Antibody Fv edits against a Paenibacillus DUF3221 domain-containing protein

Target sequence: MKPLLLALLIAMAFTTGCTTSSQKAEPQNKEQNNDSEEFRIDEGRIVEKTMRWENTYLVLLIPNLSKEEVMTKTRNQLVEENKEQDIAYYFVDKKLYNTLDIGQQVRVKAELHQLEPYPPIRSAIKLEVLE

Starting heavy and light chains, each numbered sequentially: VH: EVQLVESGGGLVQPGGSLRLSCAASGFDLDYYRMHWVRQAPGKGLEWVAYINPFVGRISYADSVKGRFTISADTSKNTAYLQMNSLRAEDTAVYYCARDSIATQGAFEYWGQGTLVTVSS VL: DIQMTQSPSSLSASVGDRVTITCRASQSIGDDLAWYQQKPGKAPKLLIYSATSLQSGVPSRFSGSRSGTDFTLTISSLQPEDFATYYCQQYERIRLTFGQGTKVEIK

The two are predicted to dock like this:
């Protein structure tokens, strides 16, 4: 099953110089007025590694956790106890995924746009293990 | 094995249009970021456009904004660059490239390039 | 846009020489800098990512360093196959920029 991002992309048409014919007067129009040129910087501890779809490698981050908490509580406990924090999955590639371990503290550069299940899914650009 | 193959280059008159294709294999285009980079004869590299199909993000260099459109057809695993209102300064070899999080956003994979010549 | 000022534009050196190419960013880019090698008629090839990390399969004579917004590519002992043009590139922001390139000619 593939995400429906292409449909969302086309329907949003903001911006973009509207990938398709740019004829559509979208809710947001001028690319120069948006923050599309920037990324977000997030930090958190890896709580889960999972493959949700074919070749989709996700790591779940929760900010402000100790390594001990991650090693002694279940993923569901941690998510429930930390619902007010910026919990998210980050899509990474297979090569990086295979080097990461649950409990590591990481800093992630990611797209501002995200998929909106809960927890949301973000596209990682860069991931740095802080320890 | 990751491969990127560009096609669709050729000779076109100023004001004309051309569509470039970047056929991807060895990965699912839906989940990776794709770029177009061009190089005028004897000149340096110039980034042109970016698409992240996973989250629906697109960006263009100022020199092409409003004239070029990047897109992806995930059913064909192919990215496109639609080039309209072409100018002589758009003459270049056009590369597609994929960044990689394993190289922390650097362009790990490049196609062979396709030549676009805009000349009257 | 972030401007990348690369120098020198060209150089000639002998096999075995130590070669240094520099690149300066117009503002902070952290470590989000890559170095590429390009031979005539070929696509660029990634050498260094994150300013200092050596790409898999690239000879250890290549290295990268950073001091603030100044970045350096060093070839410790130039080989005949290193005749190429070298580019730096920032990728801190979506609107990516390359340096102008440095052509390295073997004497």
């Amino acid at each position: 099953m593939k995400p429906l991002l292409l449909a969302l992309l086309i329907a949003m048409a903001f911006t973009t110089g509207c990938t398709t014919s740019s004829q559509k007067a979208e809710p947001q129009n001028k690319e120069q007025n948006n923050d599309s040129e920037e990324f977000r910087i997030d930090e958190g501890r890896i709580v889960e590694k999972t493959m949700r779809w074919e070749n989709t490698y996700l790591v779940l981050l929760i900010p402000n956790l100790s390594k001990e908490e991650v090693m002694t509580k279940t993923r569901n406990q941690l998510v429930e106890e930390n619902k007010e924090q910026d919990i998210a999955y980050y899509f990474v590639d297979k090569k990086l995924y295979n080097t990461l371990d649950i409990g590591q503290q990481v800093r992630v550069k990611a797209e501002l746009h995200q998929l909106e299940p809960y927890p949301p899914i973000r596209s990682a650009i860069k991931l740095e293990v802080l320890e | 094995e990751v491969q990127l193959v560009e096609s669709g280059g050729g000779l076109v008159q100023p004001g004309g249009s051309l569509r470039l294709s970047c056929a991807a294999s060895g990965f699912d285009l839906d989940y990776y970021r794709m770029h177009w980079v061009r190089q005028a004869p004897g000149k340096g590299l110039e980034w042109v456009a970016y698409i992240n199909p996973f989250v629906g993000r697109i960006s263009y260099a100022d020199s092409v904004k409003g004239r070029f459109t990047i897109s992806a057809d995930t059913s064909k695993n192919t990215a496109y660059l639609q080039m309209n209102s072409l100018r002589a300064e758009d003459t270049a070899v056009y590369y597609c490239a994929r960044d990689s999080i394993a190289t922390q956003g650097a362009f790990e994979y490049w196609g062979q390039g396709t030549l676009v010549t805009v000349s009257s | 846009d972030i401007q990348m000022t690369q120098s020198p534009s060209s150089l000639s050196a002998s096999v075995g020489d130590r070669v240094t190419i520099t690149c300066r960013a117009s503002q902070s880019i952290g470590d989000d800098l890559a170095w590429y090698q390009q031979k005539p008629g070929k696509a660029p090839k990634l050498l260094i990512y994150s300013a200092t990390s050596l790409q898999s399969g690239v000879p250890s004579r290549f290295s990268g360093s950073r001091s603030g917004t100044d970045f350096t590519l060093t070839i410790s002992s130039l080989q005949p196959e290193d005749f190429a043009t070298y580019y730096c590139q920032q990728y801190e922001r979506i609107r990516l920029t390359f340096g102008q390139g440095t052509k390295v000619e073997i004497k």

All structures and binding outcomes here are computed predictions, and none comes from an assay.

Step 1. Taken together, heavy I51M, heavy F54P and light D32F may well leave the target bound far less tightly than by the starting design, in the model. Heavy Ile51 has no stable contact, but heavy Phe54, in CDR-H2, rests on target Phe91, Leu115, Ile121 and Ser123, and light Asp32, in CDR-L1, forms salt bridges with target Lys109 and Lys126. The variant cannot be placed reliably. Removing an aromatic ring and a complementary charge together plausibly explains this, and the edits are dropped.

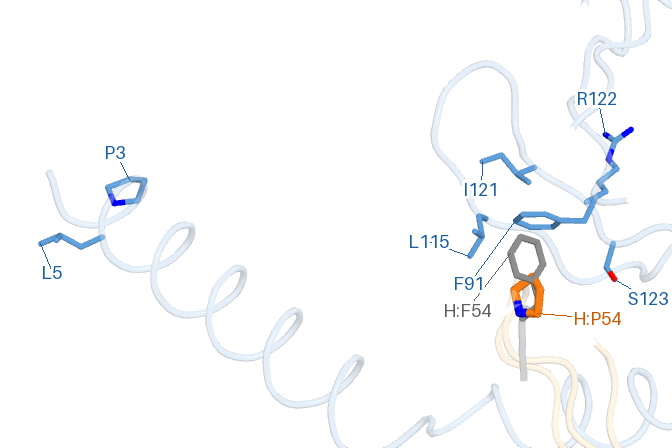
Heavy F54P near target Phe91, Leu115, Ile121 and Ser123, with the old side chain gray, the new one orange and target residues blue. Only one of the repeated predictions is pictured each time, with dashes for its possible hydrogen bonds; the text counts only contacts that most of the models share.

Step 2. The modelled interface for heavy G56V is likely about as good as that of the best design so far. This CDR-H2 glycine has no regular partner, while valine makes a backbone hydrogen bond to target His113. Heavy Gln104 also gains one to the backbone of target Leu127. These additions bring no clear benefit, so glycine stays.

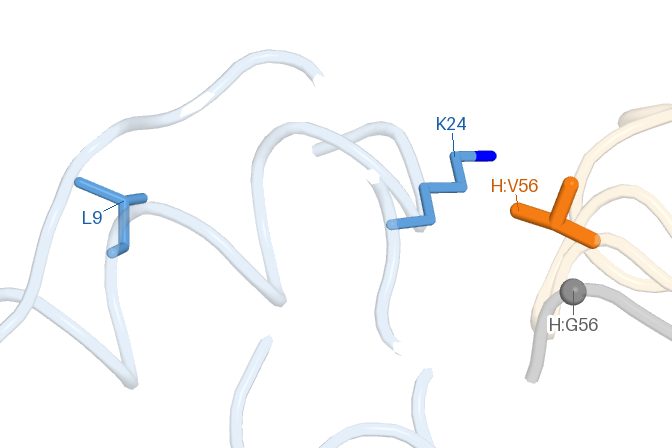
Heavy G56V with target Leu9 and Lys24.

Step 3. For the variant with heavy I51L, heavy G105Y and light D32S, predicted affinity falls. Position 51 remains out of contact. In CDR-H3, heavy Gly105 only grazes target Ile125, whereas tyrosine packs against Phe39 and Ile125 and hydrogen-bonds to Glu111. However, light Ser32 gives up the salt bridges to the target lysines, and the pose moves. The lost charge pairing may outweigh the new packing. None of these edits is kept.

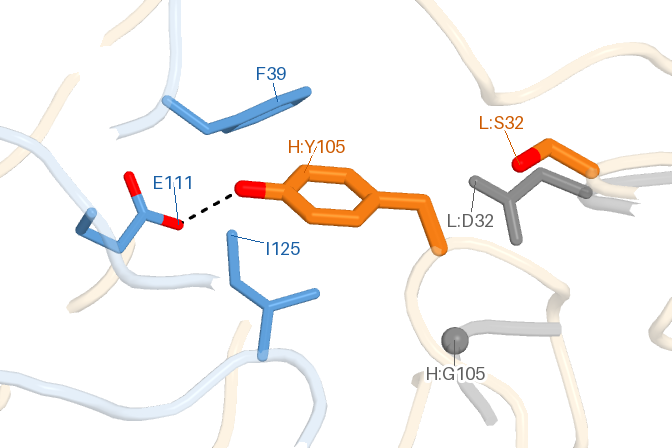
Heavy G105Y and light D32S with target Phe39, Glu111 and Ile125, the old binder overlaid on the new pose.

Step 4. Heavy V55Q appears to impair predicted binding severely. This CDR-H2 valine sits against target Glu111, His113 and Ser123, and with glutamine no dependable pose emerges. As this is a lone edit, the position evidently matters, perhaps because a compact nonpolar side chain fits where a longer, polar one does not. Valine stays.

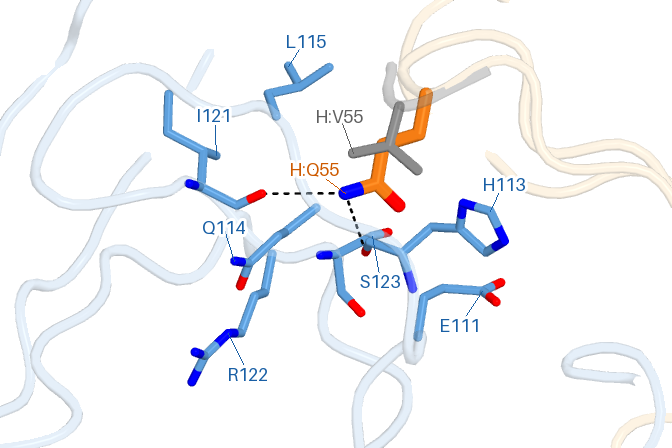
Heavy V55Q among target Glu111, His113, Leu115 and Ser123.

Step 5. Should heavy L29D and heavy I101V be adopted, the target is expected to be held more tightly. In CDR-H1, Leu29 has no lasting contact, but aspartate meets target Tyr57, Asp93 and Lys94 and hydrogen-bonds to the Lys94 backbone. In CDR-H3, Val101 keeps isoleucine's packing on target Val92, Leu96 and Ala124 through Lys126, and now meets Asp93 through a backbone hydrogen bond. As the pose shifts, heavy Asp28 pairs with target Lys94 and heavy Asp30 engages Asn55, while heavy Phe54 leaves Leu115 and Ile121. Acidic residues plausibly suit the area around Lys94, though neither edit can be credited separately. Both carry forward.

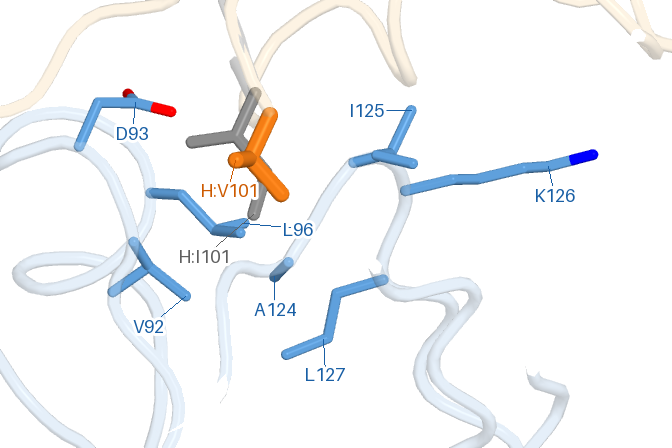
Heavy I101V with target Val92, Asp93, Leu96 and Ala124 through Leu127.

Step 6. As a pair, heavy D29K and heavy G105R may well give much weaker modelled binding than the best design so far. Lys29 loses the aspartate's hold on target Tyr57, Asp93 and Lys94 and merely brushes Glu54 and Asn55. Arg105 packs on target Ile125 but loses the backbone hydrogen bond that glycine now makes there. The binder shifts, and heavy Asp30 lets go of target Asn55. Reversing the charge beside Lys94 is one likely cause. Both edits are discarded.

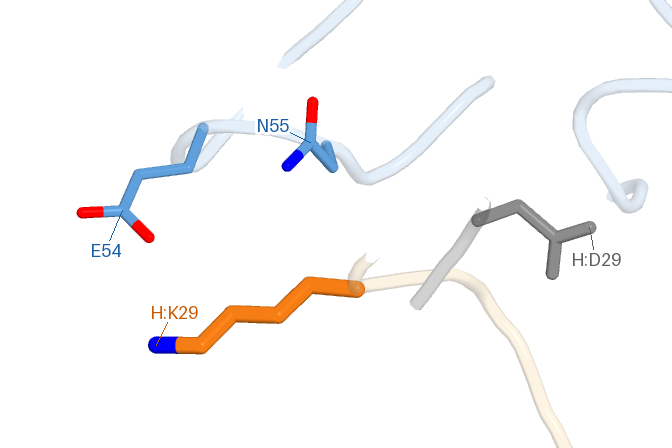
Heavy D29K with target Glu54 and Asn55, the old binder overlaid on the new pose.

Step 7. The computed interface for heavy Y31E with light D32E is likely worse than that of the best design so far. Heavy Tyr31, in CDR-H1, lies on target Phe91, Val92 and Ser123 and hydrogen-bonds to Ser123 and the Ala124 backbone. Glutamate keeps only Phe91 and brings a negative charge close to Asp93. In the shifted pose, light Glu32 pairs with target Lys109 but misses Lys126. Either repulsion or the lost contacts could be responsible, and neither edit is kept.

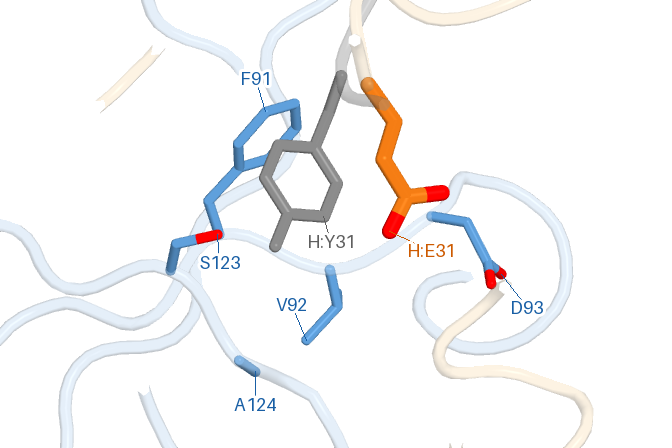
Heavy Y31E with target Phe91, Val92, Asp93, Ser123 and Ala124.

Step 8. For the light I94T variant, predicted affinity stays about level. This CDR-L3 isoleucine packs against target Glu37 and Phe39, while the smaller, more polar threonine only skims Asn34 and Phe39. That packing therefore seems to contribute little. Isoleucine remains for the next step.

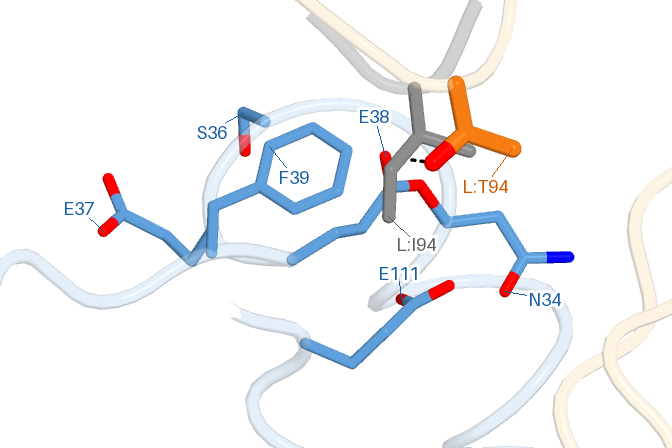
Light I94T near target Asn34, Glu37, Glu38 and Phe39.

Step 9. Heavy A102S appears to improve predicted binding. This CDR-H3 alanine already makes a backbone hydrogen bond to target Asp93 and touches Lys95. Serine keeps these, adds a side-chain hydrogen bond to Asp93 and reaches Leu96. Light Arg93 and Ile94 also pick up target Glu38. A small hydroxyl donor is a natural partner for a carboxylate, which probably explains the gain. The edit carries forward.

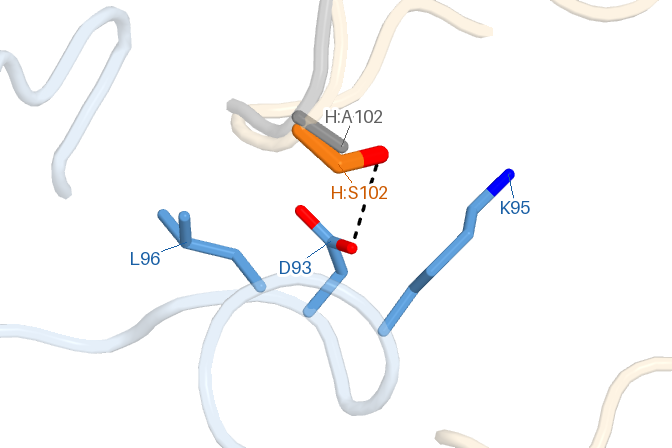
Heavy A102S with target Asp93, Lys95 and Leu96.

Step 10. Should heavy S59D and heavy Q104G be adopted, the target is expected to be held about equally tightly. In CDR-H2, Ser59 just reaches target Asn34, and aspartate finds no consistent partner. In CDR-H3, Gln104 packs on target Lys126 and hydrogen-bonds to the Leu127 backbone, while glycine only grazes Ile125 and Lys126. The pose moves with little apparent cost, suggesting that the glutamine is dispensable. The edits are not kept.

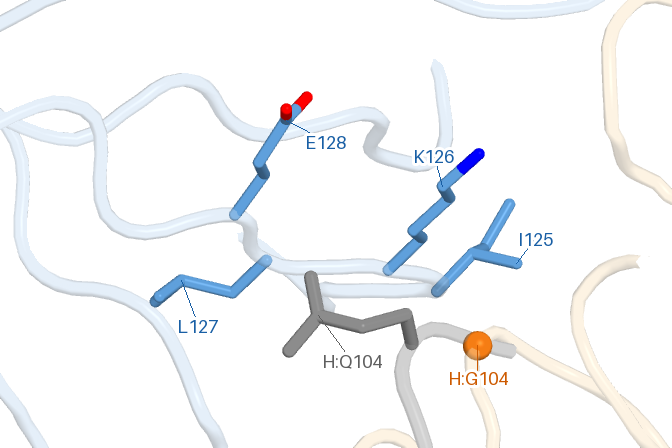
Heavy Q104G beside target Ile125 through Glu128.

Step 11. Combined, heavy D30G, light R93N and light I94R may well give tighter modelled binding than the best design so far. Heavy Gly30 keeps the backbone hydrogen bond to target Asn55 without aspartate's packing. Light Asn93 trades arginine's packing on target Glu38 for glancing contacts, and light Arg94 keeps Phe39 but loses Glu38. The binder resettles, with heavy Arg33 exchanging its salt bridge to target Glu111 for hydrogen bonds to Ser123 and the Ala124 backbone. The edited residues' own contacts do not explain the gain, which may come from the new pose. All three carry forward.

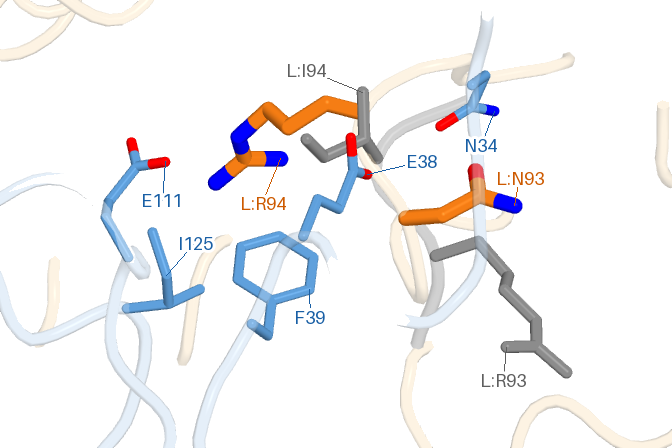
Light I94R and R93N with target Asn34, Glu38 and Phe39.

Step 12. The predicted interface for heavy V55L, S102G and G105N is likely worse than that of the best design so far. Leu55 keeps valine's contacts with target His113 and Ser123, swaps Gln114 for Phe91 and adds a backbone hydrogen bond to His113. Asn105 packs on target Ile125, which glycine hardly reaches. Gly102, however, loses serine's side-chain bond to target Asp93 and its packing on Lys95 and Leu96. That loss is a plausible cause, given step 9, but is not isolated here. The set is dropped.

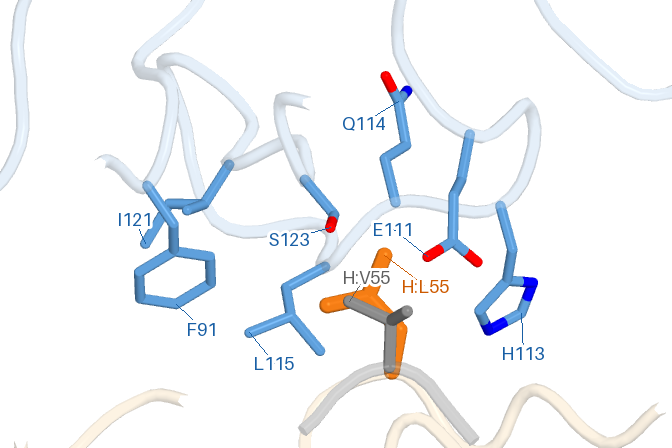
Heavy V55L with target Phe91, His113, Gln114 and Ser123.

Step 13. For the heavy V101A variant, predicted affinity is roughly unchanged. Alanine gives up valine's packing on target Val92, Leu96, Ala124 and Lys126, but retains the backbone hydrogen bond to Asp93 as the pose adjusts. The backbone may matter more here than side-chain bulk. Valine stays.

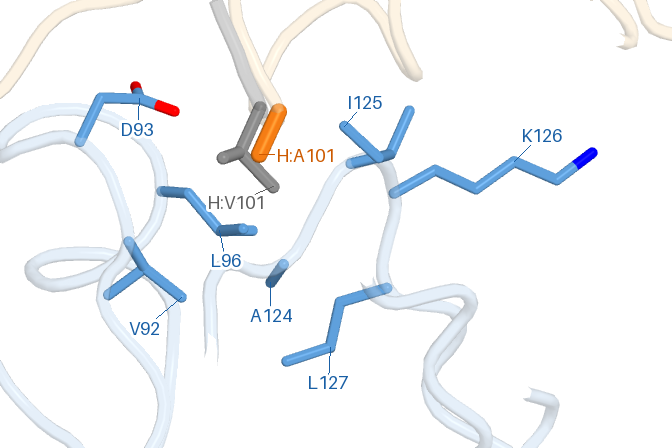
Heavy V101A with target Val92, Asp93, Leu96, Ala124 and Lys126.

Step 14. Heavy Y31W appears to have little effect on predicted binding. Tyrosine packs on target Phe91 and hydrogen-bonds to Ser123, whereas tryptophan makes only slight contact with Phe91. In the altered pose, heavy Asp29 regains target Tyr57 and heavy Phe54 meets Thr56 and Leu115, which may compensate. Tyrosine is retained.

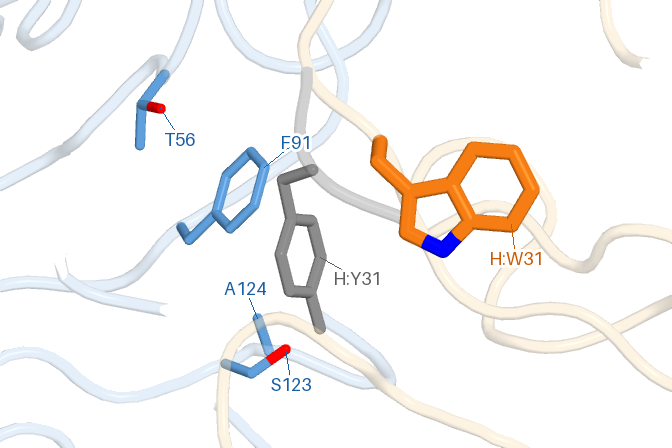
Heavy Y31W with target Thr56, Phe91, Ser123 and Ala124.

Step 15. Should heavy S102P be adopted, the target is expected to be held far more weakly. Proline touches target Asp93 and Lys95 but loses serine's hydrogen bonds to Asp93 and its contact with Leu96. Heavy Asp29 also ends up near the like charge of Asp93. Proline has neither a backbone NH nor a hydroxyl to donate, and it constrains the loop, which probably accounts for the large drop. Serine stays.

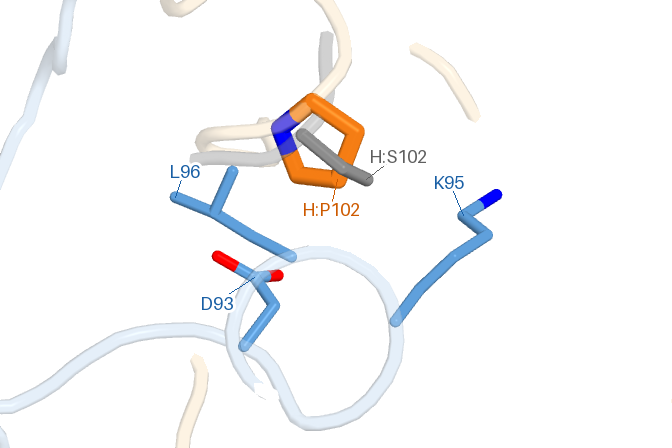
Heavy S102P with target Asp93, Lys95 and Leu96.

The best design overall comes from step 11 and carries heavy L29D, D30G, I101V and A102S with light R93N and I94R. It is predicted to bind far better than the start, with a confidently modelled interface.

Final sequences: VH: EVQLVESGGGLVQPGGSLRLSCAASGFDDGYYRMHWVRQAPGKGLEWVAYINPFVGRISYADSVKGRFTISADTSKNTAYLQMNSLRAEDTAVYYCARDSVSTQGAFEYWGQGTLVTVSS VL: DIQMTQSPSSLSASVGDRVTITCRASQSIGDDLAWYQQKPGKAPKLLIYSATSLQSGVPSRFSGSRSGTDFTLTISSLQPEDFATYYCQQYENRRLTFGQGTKVEIK

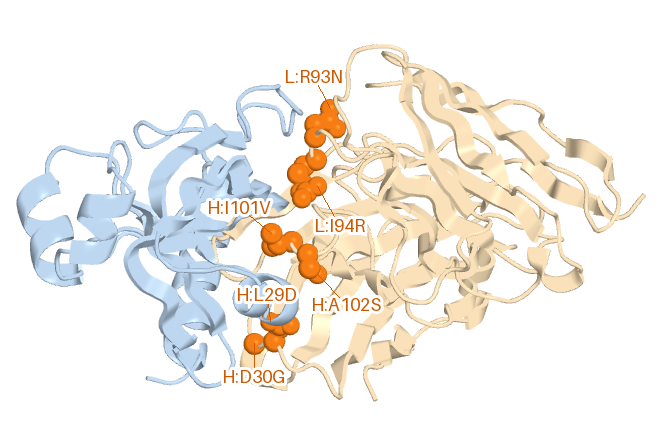
The whole final complex, with the target pale blue, the binder pale orange and side chains that differ from the start as orange spheres.

For this target, the predictions most clearly favor a small hydrogen-bond donor facing target Asp93. Serine at heavy 102 does better than alanine, and proline does far worse. The neighboring target lysines appear to suit acidic partners, with heavy Asp28 and Asp29 at Lys94 and heavy Glu108 at Lys95. Light Asp32 similarly pairs with target Lys109 and Lys126. Every replacement there, even glutamate, belongs to a poorer design, although always alongside other edits.

Around target His113 and Ser123, the models favor compact, nonpolar valine at heavy 55, with heavy Arg33, Tyr50, Asn52 and Arg57 supplying polar contacts to Ser123 or Glu111. An aromatic residue at heavy 31 seems to suit target Phe91. Heavy Phe54 also looks worth keeping, though its partners vary with the pose and end up as target Leu6 and Ile10. Heavy 56, 59, 101 and 104 and light 94 tolerate the changes tried.

The predictions argue most directly against proline at heavy 102 and glutamine at heavy 55. On weaker evidence from combined edits, they also disfavor lysine at heavy 29, glutamate at heavy 31, proline at heavy 54 and larger residues in place of heavy Gly105.